# Mutations in a minibinder against an archaeal THUMP domain-containing protein

The surface covered by the binder comprised a helix face, a neighbouring strand and adjoining loops on a THUMP domain-containing protein from a Candidatus Bathyarchaeota archaeon. It combined small and hydrophobic side chains with several charged ones.

Target sequence: MKGYNLLATAERRRLGRACSQLWLNLREVGDANPSVSRTRYRGLLRAKTSLDPEEAVNLLRSHMASSPSKYDLLFRVLPVLSWVPSDLDLIAEEAEKQSARMSRGETYRVTVEKRGTGLRSRELVEAVAGRIDNPVKLVEPDWVVLVEVVGNWTGVSVVKPLATLNIQKEAYALRLKGE

Starting minibinder, 77 residues: MTSNDSPVRLRIDDDGNIVSLEADDGSKVEIEEVFITTRGDESYLYVDAEKEDGSFSSARAELTPKQAARVRERLSR

Backbone model:
Amino acid sequence: MKGYNLLATAERRRLGRACSQLWLNLREVGDANPSVSRTRYRGLLRAKTSLDPEEAVNLLRSHMASSPSKYDLLFRVLPVLSWVPSDLDLIAEEAEKQSARMSRGETYRVTVEKRGTGLRSRELVEAVAGRIDNPVKLVEPDWVVLVEVVGNWTGVSVVKPLATLNIQKEAYALRLKGE
Amino acid sequence: MTSNDSPVRLRIDDDGNIVSLEADDGSKVEIEEVFITTRGDESYLYVDAEKEDGSFSSARAELTPKQAARVRERLSR
Repeated sequence: MKGYNLLATAERRRLGRACSQLWLNLREVGDANPSVSRTRYRGLLRAKTSLDPEEAVNLLRSHMASSPSKYDLLFRVLPVLSWVPSDLDLIAEEAEKQSARMSRGETYRVTVEKRGTGLRSRELVEAVAGRIDNPVKLVEPDWVVLVEVVGNWTGVSVVKPLATLNIQKEAYALRLKGE
Repeated sequence: MTSNDSPVRLRIDDDGNIVSLEADDGSKVEIEEVFITTRGDESYLYVDAEKEDGSFSSARAELTPKQAARVRERLSR
């Protein structure tokens, strides 16, 4: 998992073609040599980009808005700032380290997605929240702590709420505004 | 395996036939899917491969228009 700084979810019946879409889209937004592959978990893709992963998601968002058909096999794209072993203490320690990105008084929410693990979401949320001094706010937080468990490895990312590209939701919202 | 992320390298001939598909770490690969993908006037032969440790990788080769026409004809049979 080291060096993979993006995750994406995609149409399960077309994973090779979904990888190709993300690969081409990353090239079109300025990464001359990305790497994209499926994981062993159906519908989950991983990518290596030389772009900053949060900037990559922003560039892909703008690109999707102008060329939505280039994303028709992709559902979500999100940054991964760090990978740690899937262990409560190590996940919480990494989240604490990244919480330095937040200013005093800024709020956050923890989100957990799990694949191939016995770790419980409630324990993950509690372990992370126990290490972060900032206040928790479930609705419209200033930050999100993304906890993405992928078997024996967990992606931990303290990012802004819009750091995740939700292709269907955002494409639908763009259609409503353009009408 | 700490180097399981090594790329897979694809070579093609002048007609777009696959000449070799090799992992840089020397592991064996199995082809899972082969297709053409096109963006603007660029075409690629795209190969999705499974390595012997069960991990996946992809490789691609840019196709000239002549190679792309040949490959499309073969894949349409």

All structures and changes in binding were computed, and none was measured. Each variant was made from the best design so far, called the reference, and its mutations were carried forward only if it became the new reference. Residues belong to the binder unless assigned to the target.

## 1. E33F/F56M

E33 on strand 3 became phenylalanine, and F56 on strand 5 became methionine. Neither had assignable contacts, because the starting design could not be placed reliably on the target. By the model, the variant was less likely to bind. It also lacked a dependable placement, leaving no structural explanation.

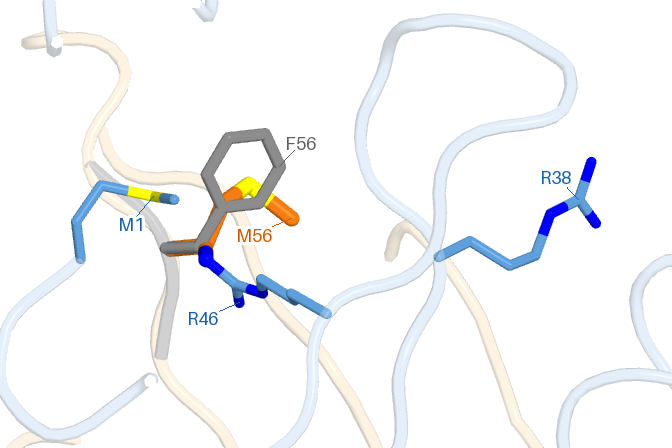
F56M near target M1, R38 and R46, with the old binder laid onto the new pose, the old side chain gray, the new one orange and target residues blue. Dashes in these pictures mark polar contacts in a single prediction; the description keeps to bonds found in a majority of the models.

## 2. F35T/R39K

Two strand 3 residues without established partners were replaced, an aromatic by a small polar residue and arginine by lysine. The modelled likelihood of binding stayed about the same. The interface remained undefined, and the starting design was kept.

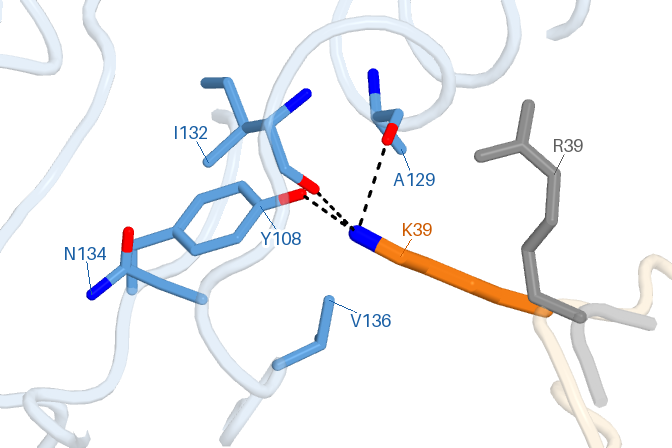
R39K near target Y108, A129, I132, N134 and V136, with the old binder laid onto the new pose.

## 3. Y46F

This mutation removed the hydroxyl from Y46 on strand 4, whose contacts were unknown. The model made the variant more likely to bind, and it became the reference. The binder now took a definite position, with F46 against S20 and W23 of the target helix. A plain ring probably suited this patch because it avoided the cost of burying a hydroxyl.

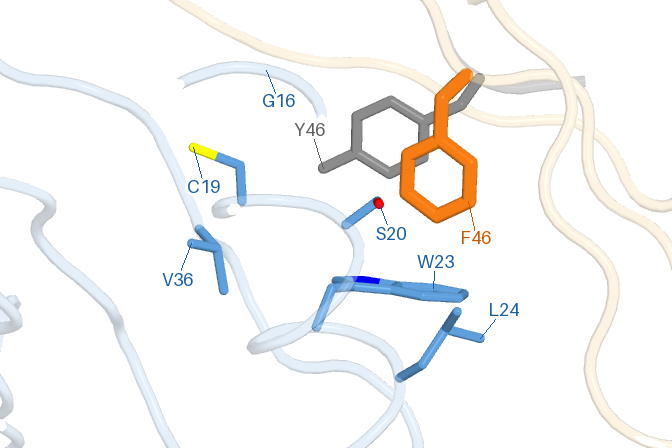
Y46F with target residues including S20, W23 and L24.

## 4. R39N

Asparagine replaced R39, which lay against target L24 and the like-charged K70, hydrogen-bonded to target N25 and formed a salt bridge with target E28. Binding became far less likely in the model. No reliable complex emerged, suggesting that a short, neutral amide could not supply the reach and charge of arginine.

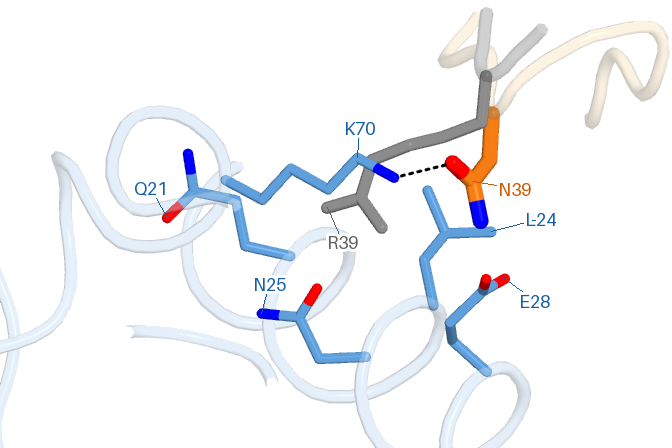
R39N with target Q21, L24, N25, E28 and K70.

## 5. F56V

F56, whose ring rested on target R38, was reduced to valine. The variant was less likely to bind, by the model. V56 still met target R38, but S58 lost its hydrogen bond to the backbone of target V36. The broader ring may have helped seat strand 5 against the target.

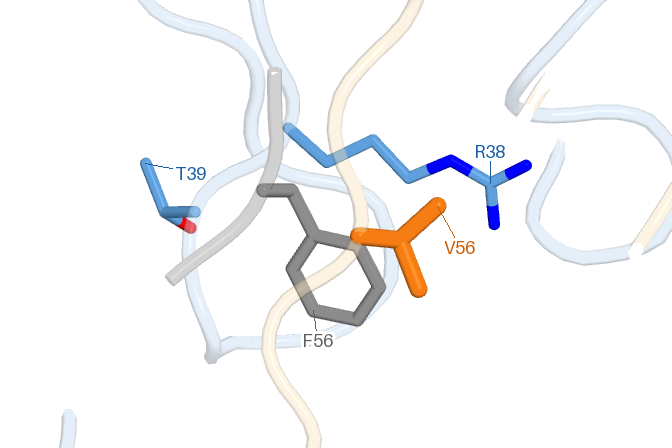
F56V beside target R38 and T39.

## 6. D5W/R39Y

Loop residue D5, which grazed target Y4, became tryptophan, while tyrosine replaced R39 at its contacts with target L24, N25, E28 and K70. The model judged binding less likely and gave no trustworthy placement. Loss of the salt bridge to target E28 was a plausible cause, although the two mutations could not be separated.

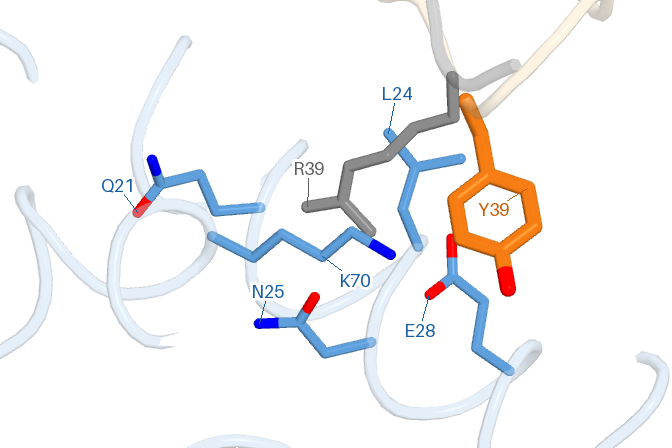
R39Y near target L24, N25, E28 and K70, with the variant laid onto the earlier design's pose.

## 7. Y44Q/F56Y

Y44 on strand 4, which covered target W23 and L24, became glutamine, and F56 beside target R38 gained a hydroxyl. This pair was far less likely to bind in the model. The binder's position became uncertain, perhaps through loss of the ring at 44, though F56Y may have contributed.

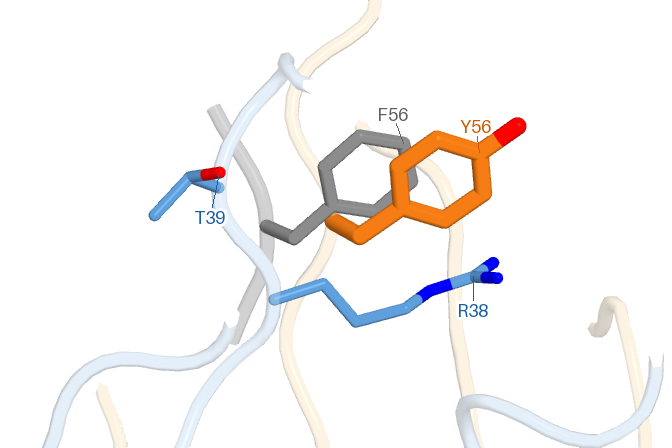
F56Y beside target R38 and T39.

## 8. Y44E

Y44 alone was changed, putting glutamate where the ring had met target W23 and L24. The predicted likelihood of binding fell sharply. No dependable interface remained, consistent with a carboxylate being a poor partner for these hydrophobic side chains.

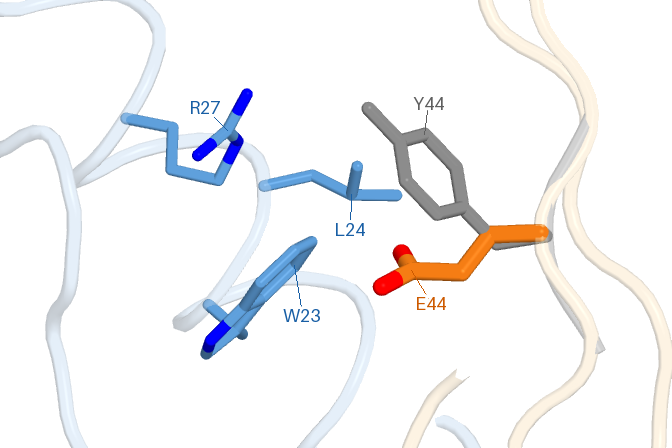
Y44E near target W23, L24 and R27, with the variant laid onto the earlier design's pose.

## 9. S58F

Phenylalanine replaced S58 on strand 5, which hydrogen-bonded to the backbone of target V36. By the model, the variant was more likely to bind, and it became the reference. F58 settled against target G16, C19 and S20, while F46 gained contact with target L24 and D48 with target G16. The small helix residues apparently left room for a ring whose packing outweighed the lost hydrogen bond.

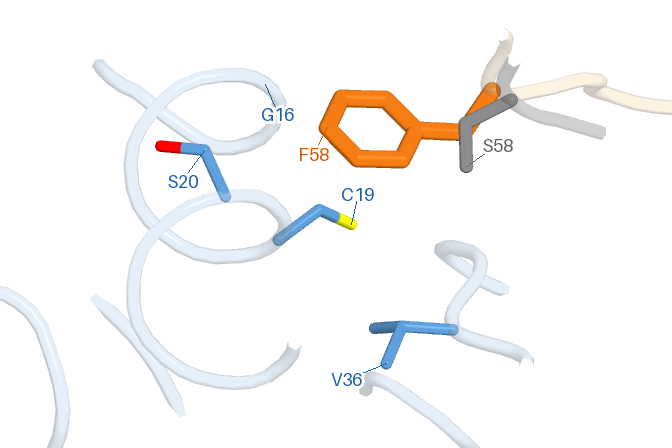
S58F with target G16, C19, S20 and V36.

## 10. F58T

F58, lying over target G16, C19 and S20, was exchanged for threonine. Binding was predicted to be less likely. T58 only brushed target G16 and C19, and was presumably too short to fill the space.

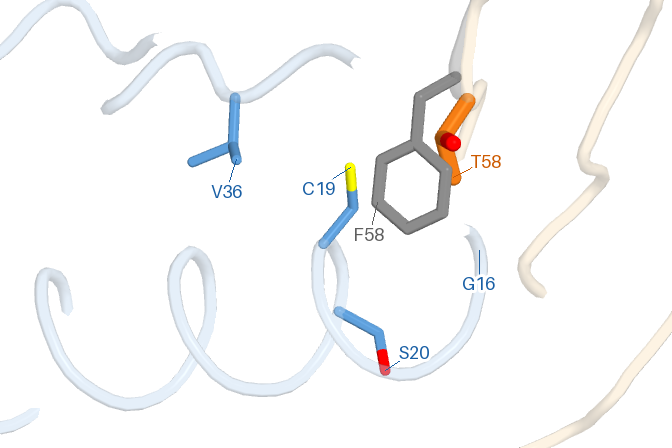
F58T with target G16, C19, S20 and V36.

## 11. S6D/S55E

Two serines without persistent target contacts, S6 in a loop and S55 on strand 5, became acidic. The variant was more likely to bind according to the model, and both mutations were carried forward.

D6 hydrogen-bonded to target S35, and E55 formed a salt bridge with target R46. Elsewhere, F58 reached target S37 and R60 bonded to the backbone of target P34, while D48 left target G16. The added polar pairings probably helped, but neither mutation could be credited alone.

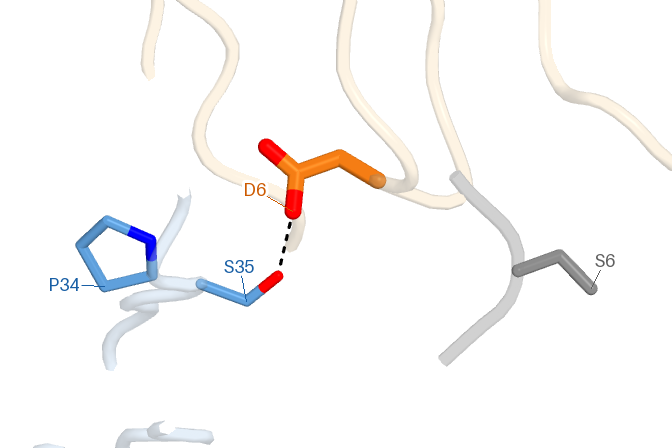
S6D near target P34 and S35, with the old binder laid onto the new pose.

## 12. E55Q/F58S

E55, paired with target R46, lost its charge, and F58, which spanned target G16, C19, S20, V36 and S37, reverted to serine. The model found this combination less likely to bind.

Q55 scarcely contacted target R46, while S58 recovered its bond to the backbone of target V36. Contacts from F46 to target L24, F56 to target R40 and R60 to target P34 disappeared. The restored hydrogen bond seemingly could not offset the lost packing and charge pairing.

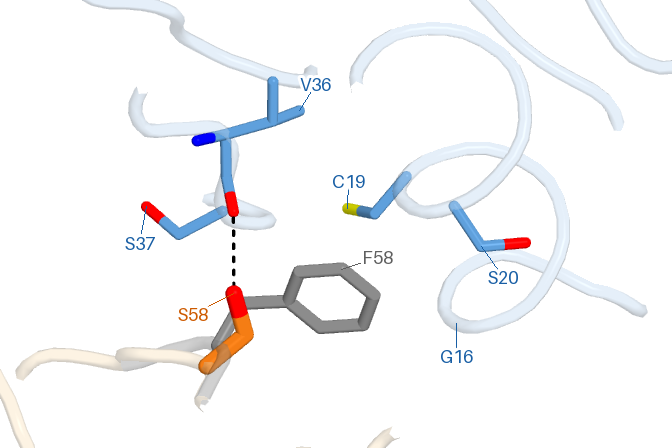
F58S with target G16, C19, S20, V36 and S37.

## 13. F46M/F58R

Methionine replaced F46, which touched target S20, W23 and L24, and arginine replaced F58 between the target's helix and strand. Modelled binding was far less likely, and the binder could no longer be placed with confidence. Removing both rings and introducing a charge probably disrupted the central packing, though each mutation's share was unknown.

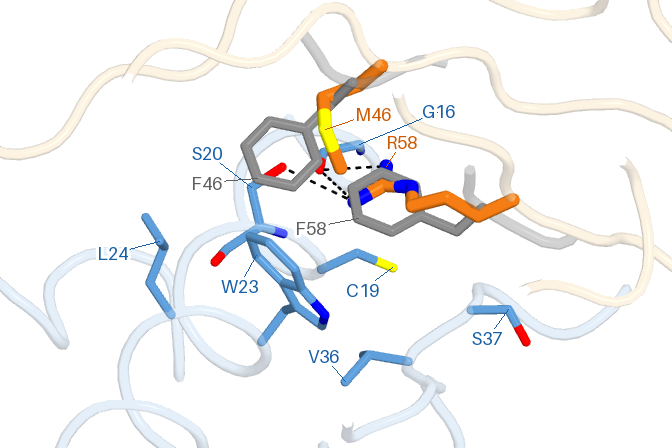
F46M/F58R with target residues including G16, C19, S20, W23 and L24.

## 14. F58H

Histidine, a smaller and more polar ring, took the place of F58 against target G16, C19, S20, V36 and S37. The variant was less likely to bind, by the model. H58 kept the helix contacts and hydrogen-bonded to the backbone of target G16, but no longer lay against the strand. R60 also lost its bond to target P34. The site appeared to reward a hydrophobic ring spanning both helix and strand.

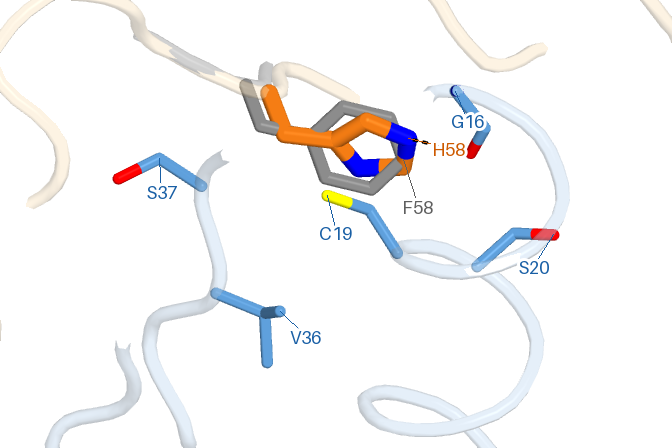
F58H with target G16, C19, S20, V36 and S37.

## 15. T37E/R60Q

T37 on strand 3, in contact with target L24, became glutamate. Glutamine replaced R60 on strand 5, which touched target W23 and hydrogen-bonded to target N33 and the backbone of target P34. The predicted likelihood of binding rose, making this the reference.

E37 lay along target R17 and formed a salt bridge with it, and the I36 backbone gained a hydrogen bond to the same arginine. Q60 retained only the contact with target W23. Engaging target R17 plausibly outweighed the lost bonds, although neither mutation was tested alone.

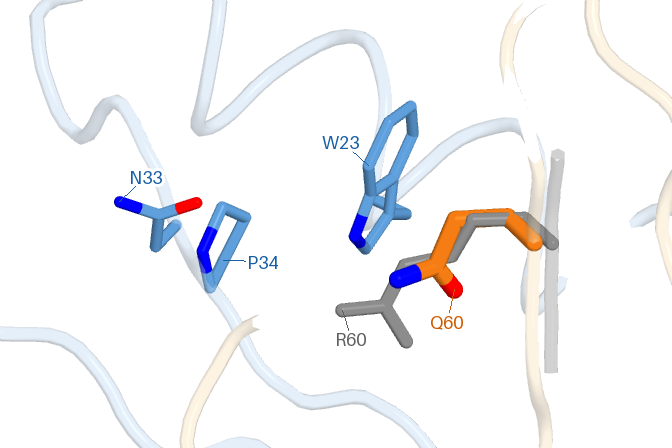
R60Q with target W23, N33 and P34.

## 16. D5E

D5, at this point in marginal contact with target S35 and K48, was lengthened by one methylene. The model left binding about as likely as before, and the reference stood. E5 found no lasting partner, suggesting that this loop position contributed little.

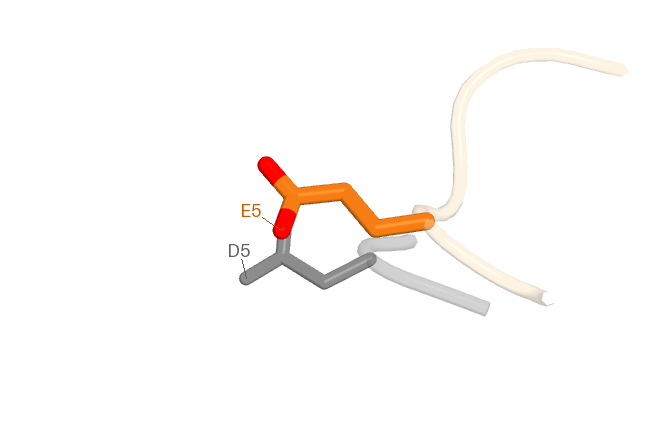
D5E, with no target residue close enough to be drawn.

## 17. N4K/Y44F

Lysine replaced loop residue N4, which touched target N33 and bonded to the backbone of target P34. Y44, resting on target W23 and L24 and hydrogen-bonded to target R27, became phenylalanine. The likelihood of binding was essentially unchanged in the model, and the mutations were not retained.

K4 made no consistent contact, whereas F44 lay against target W23, L24 and R27. E33 gained a salt bridge to target R17 as I36 lost its bond there. The ring at 44 seemed to matter more than its hydroxyl, although gains and losses may have cancelled.

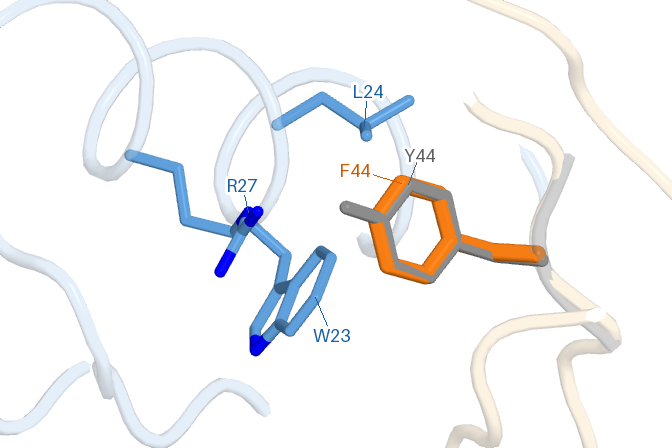
Y44F with target W23, L24 and R27.

## Final design and preferences of the target

Variant 15 was the best overall, carrying S6D/T37E/Y46F/S55E/S58F/R60Q. By the model, it was far more likely to bind than the starting design and had a well-defined interface.

Final sequence: MTSNDDPVRLRIDDDGNIVSLEADDGSKVEIEEVFIETRGDESYLFVDAEKEDGEFSFAQAELTPKQAARVRERLSR

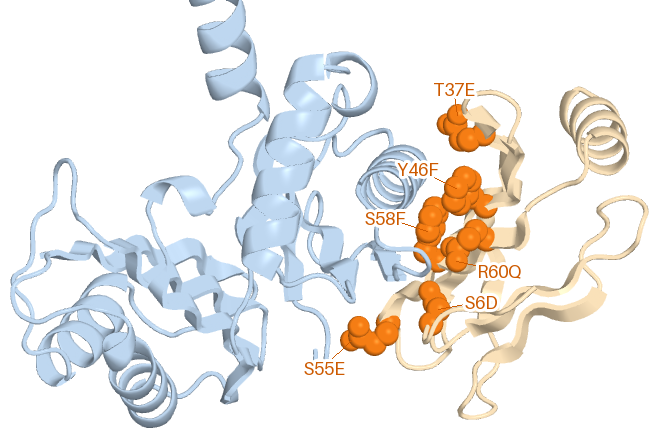
The final complex, with the target pale blue, the binder pale orange and side chains that differ from the start as orange spheres.

The predictions favored an aromatic centre on the binder's sheet. Phenylalanine suited position 46, against target S20, W23 and L24, and position 58, between the target's small helix residues and its strand. Position 44 accepted tyrosine or phenylalanine over target W23 and L24, and phenylalanine outperformed valine at 56, beside target R38. F35 added contact with target G16, R17 and S20, but was not varied once the interface was defined.

Around this centre, the predictions favored long, complementary charged side chains: R39 for target E28, E37 for target R17, and E55 for target R40 and R46. Both glutamates arrived in double mutations, so their individual value was less certain. E32 and D48, never varied, paired with target R38.

The changes to avoid, by the model, were small or polar residues at 58, an acid at 44, a return to tyrosine at 46, and neutral replacements for R39. At 58 in particular, a hydrogen bond to the target backbone did not make up for a well-fitted hydrophobic ring.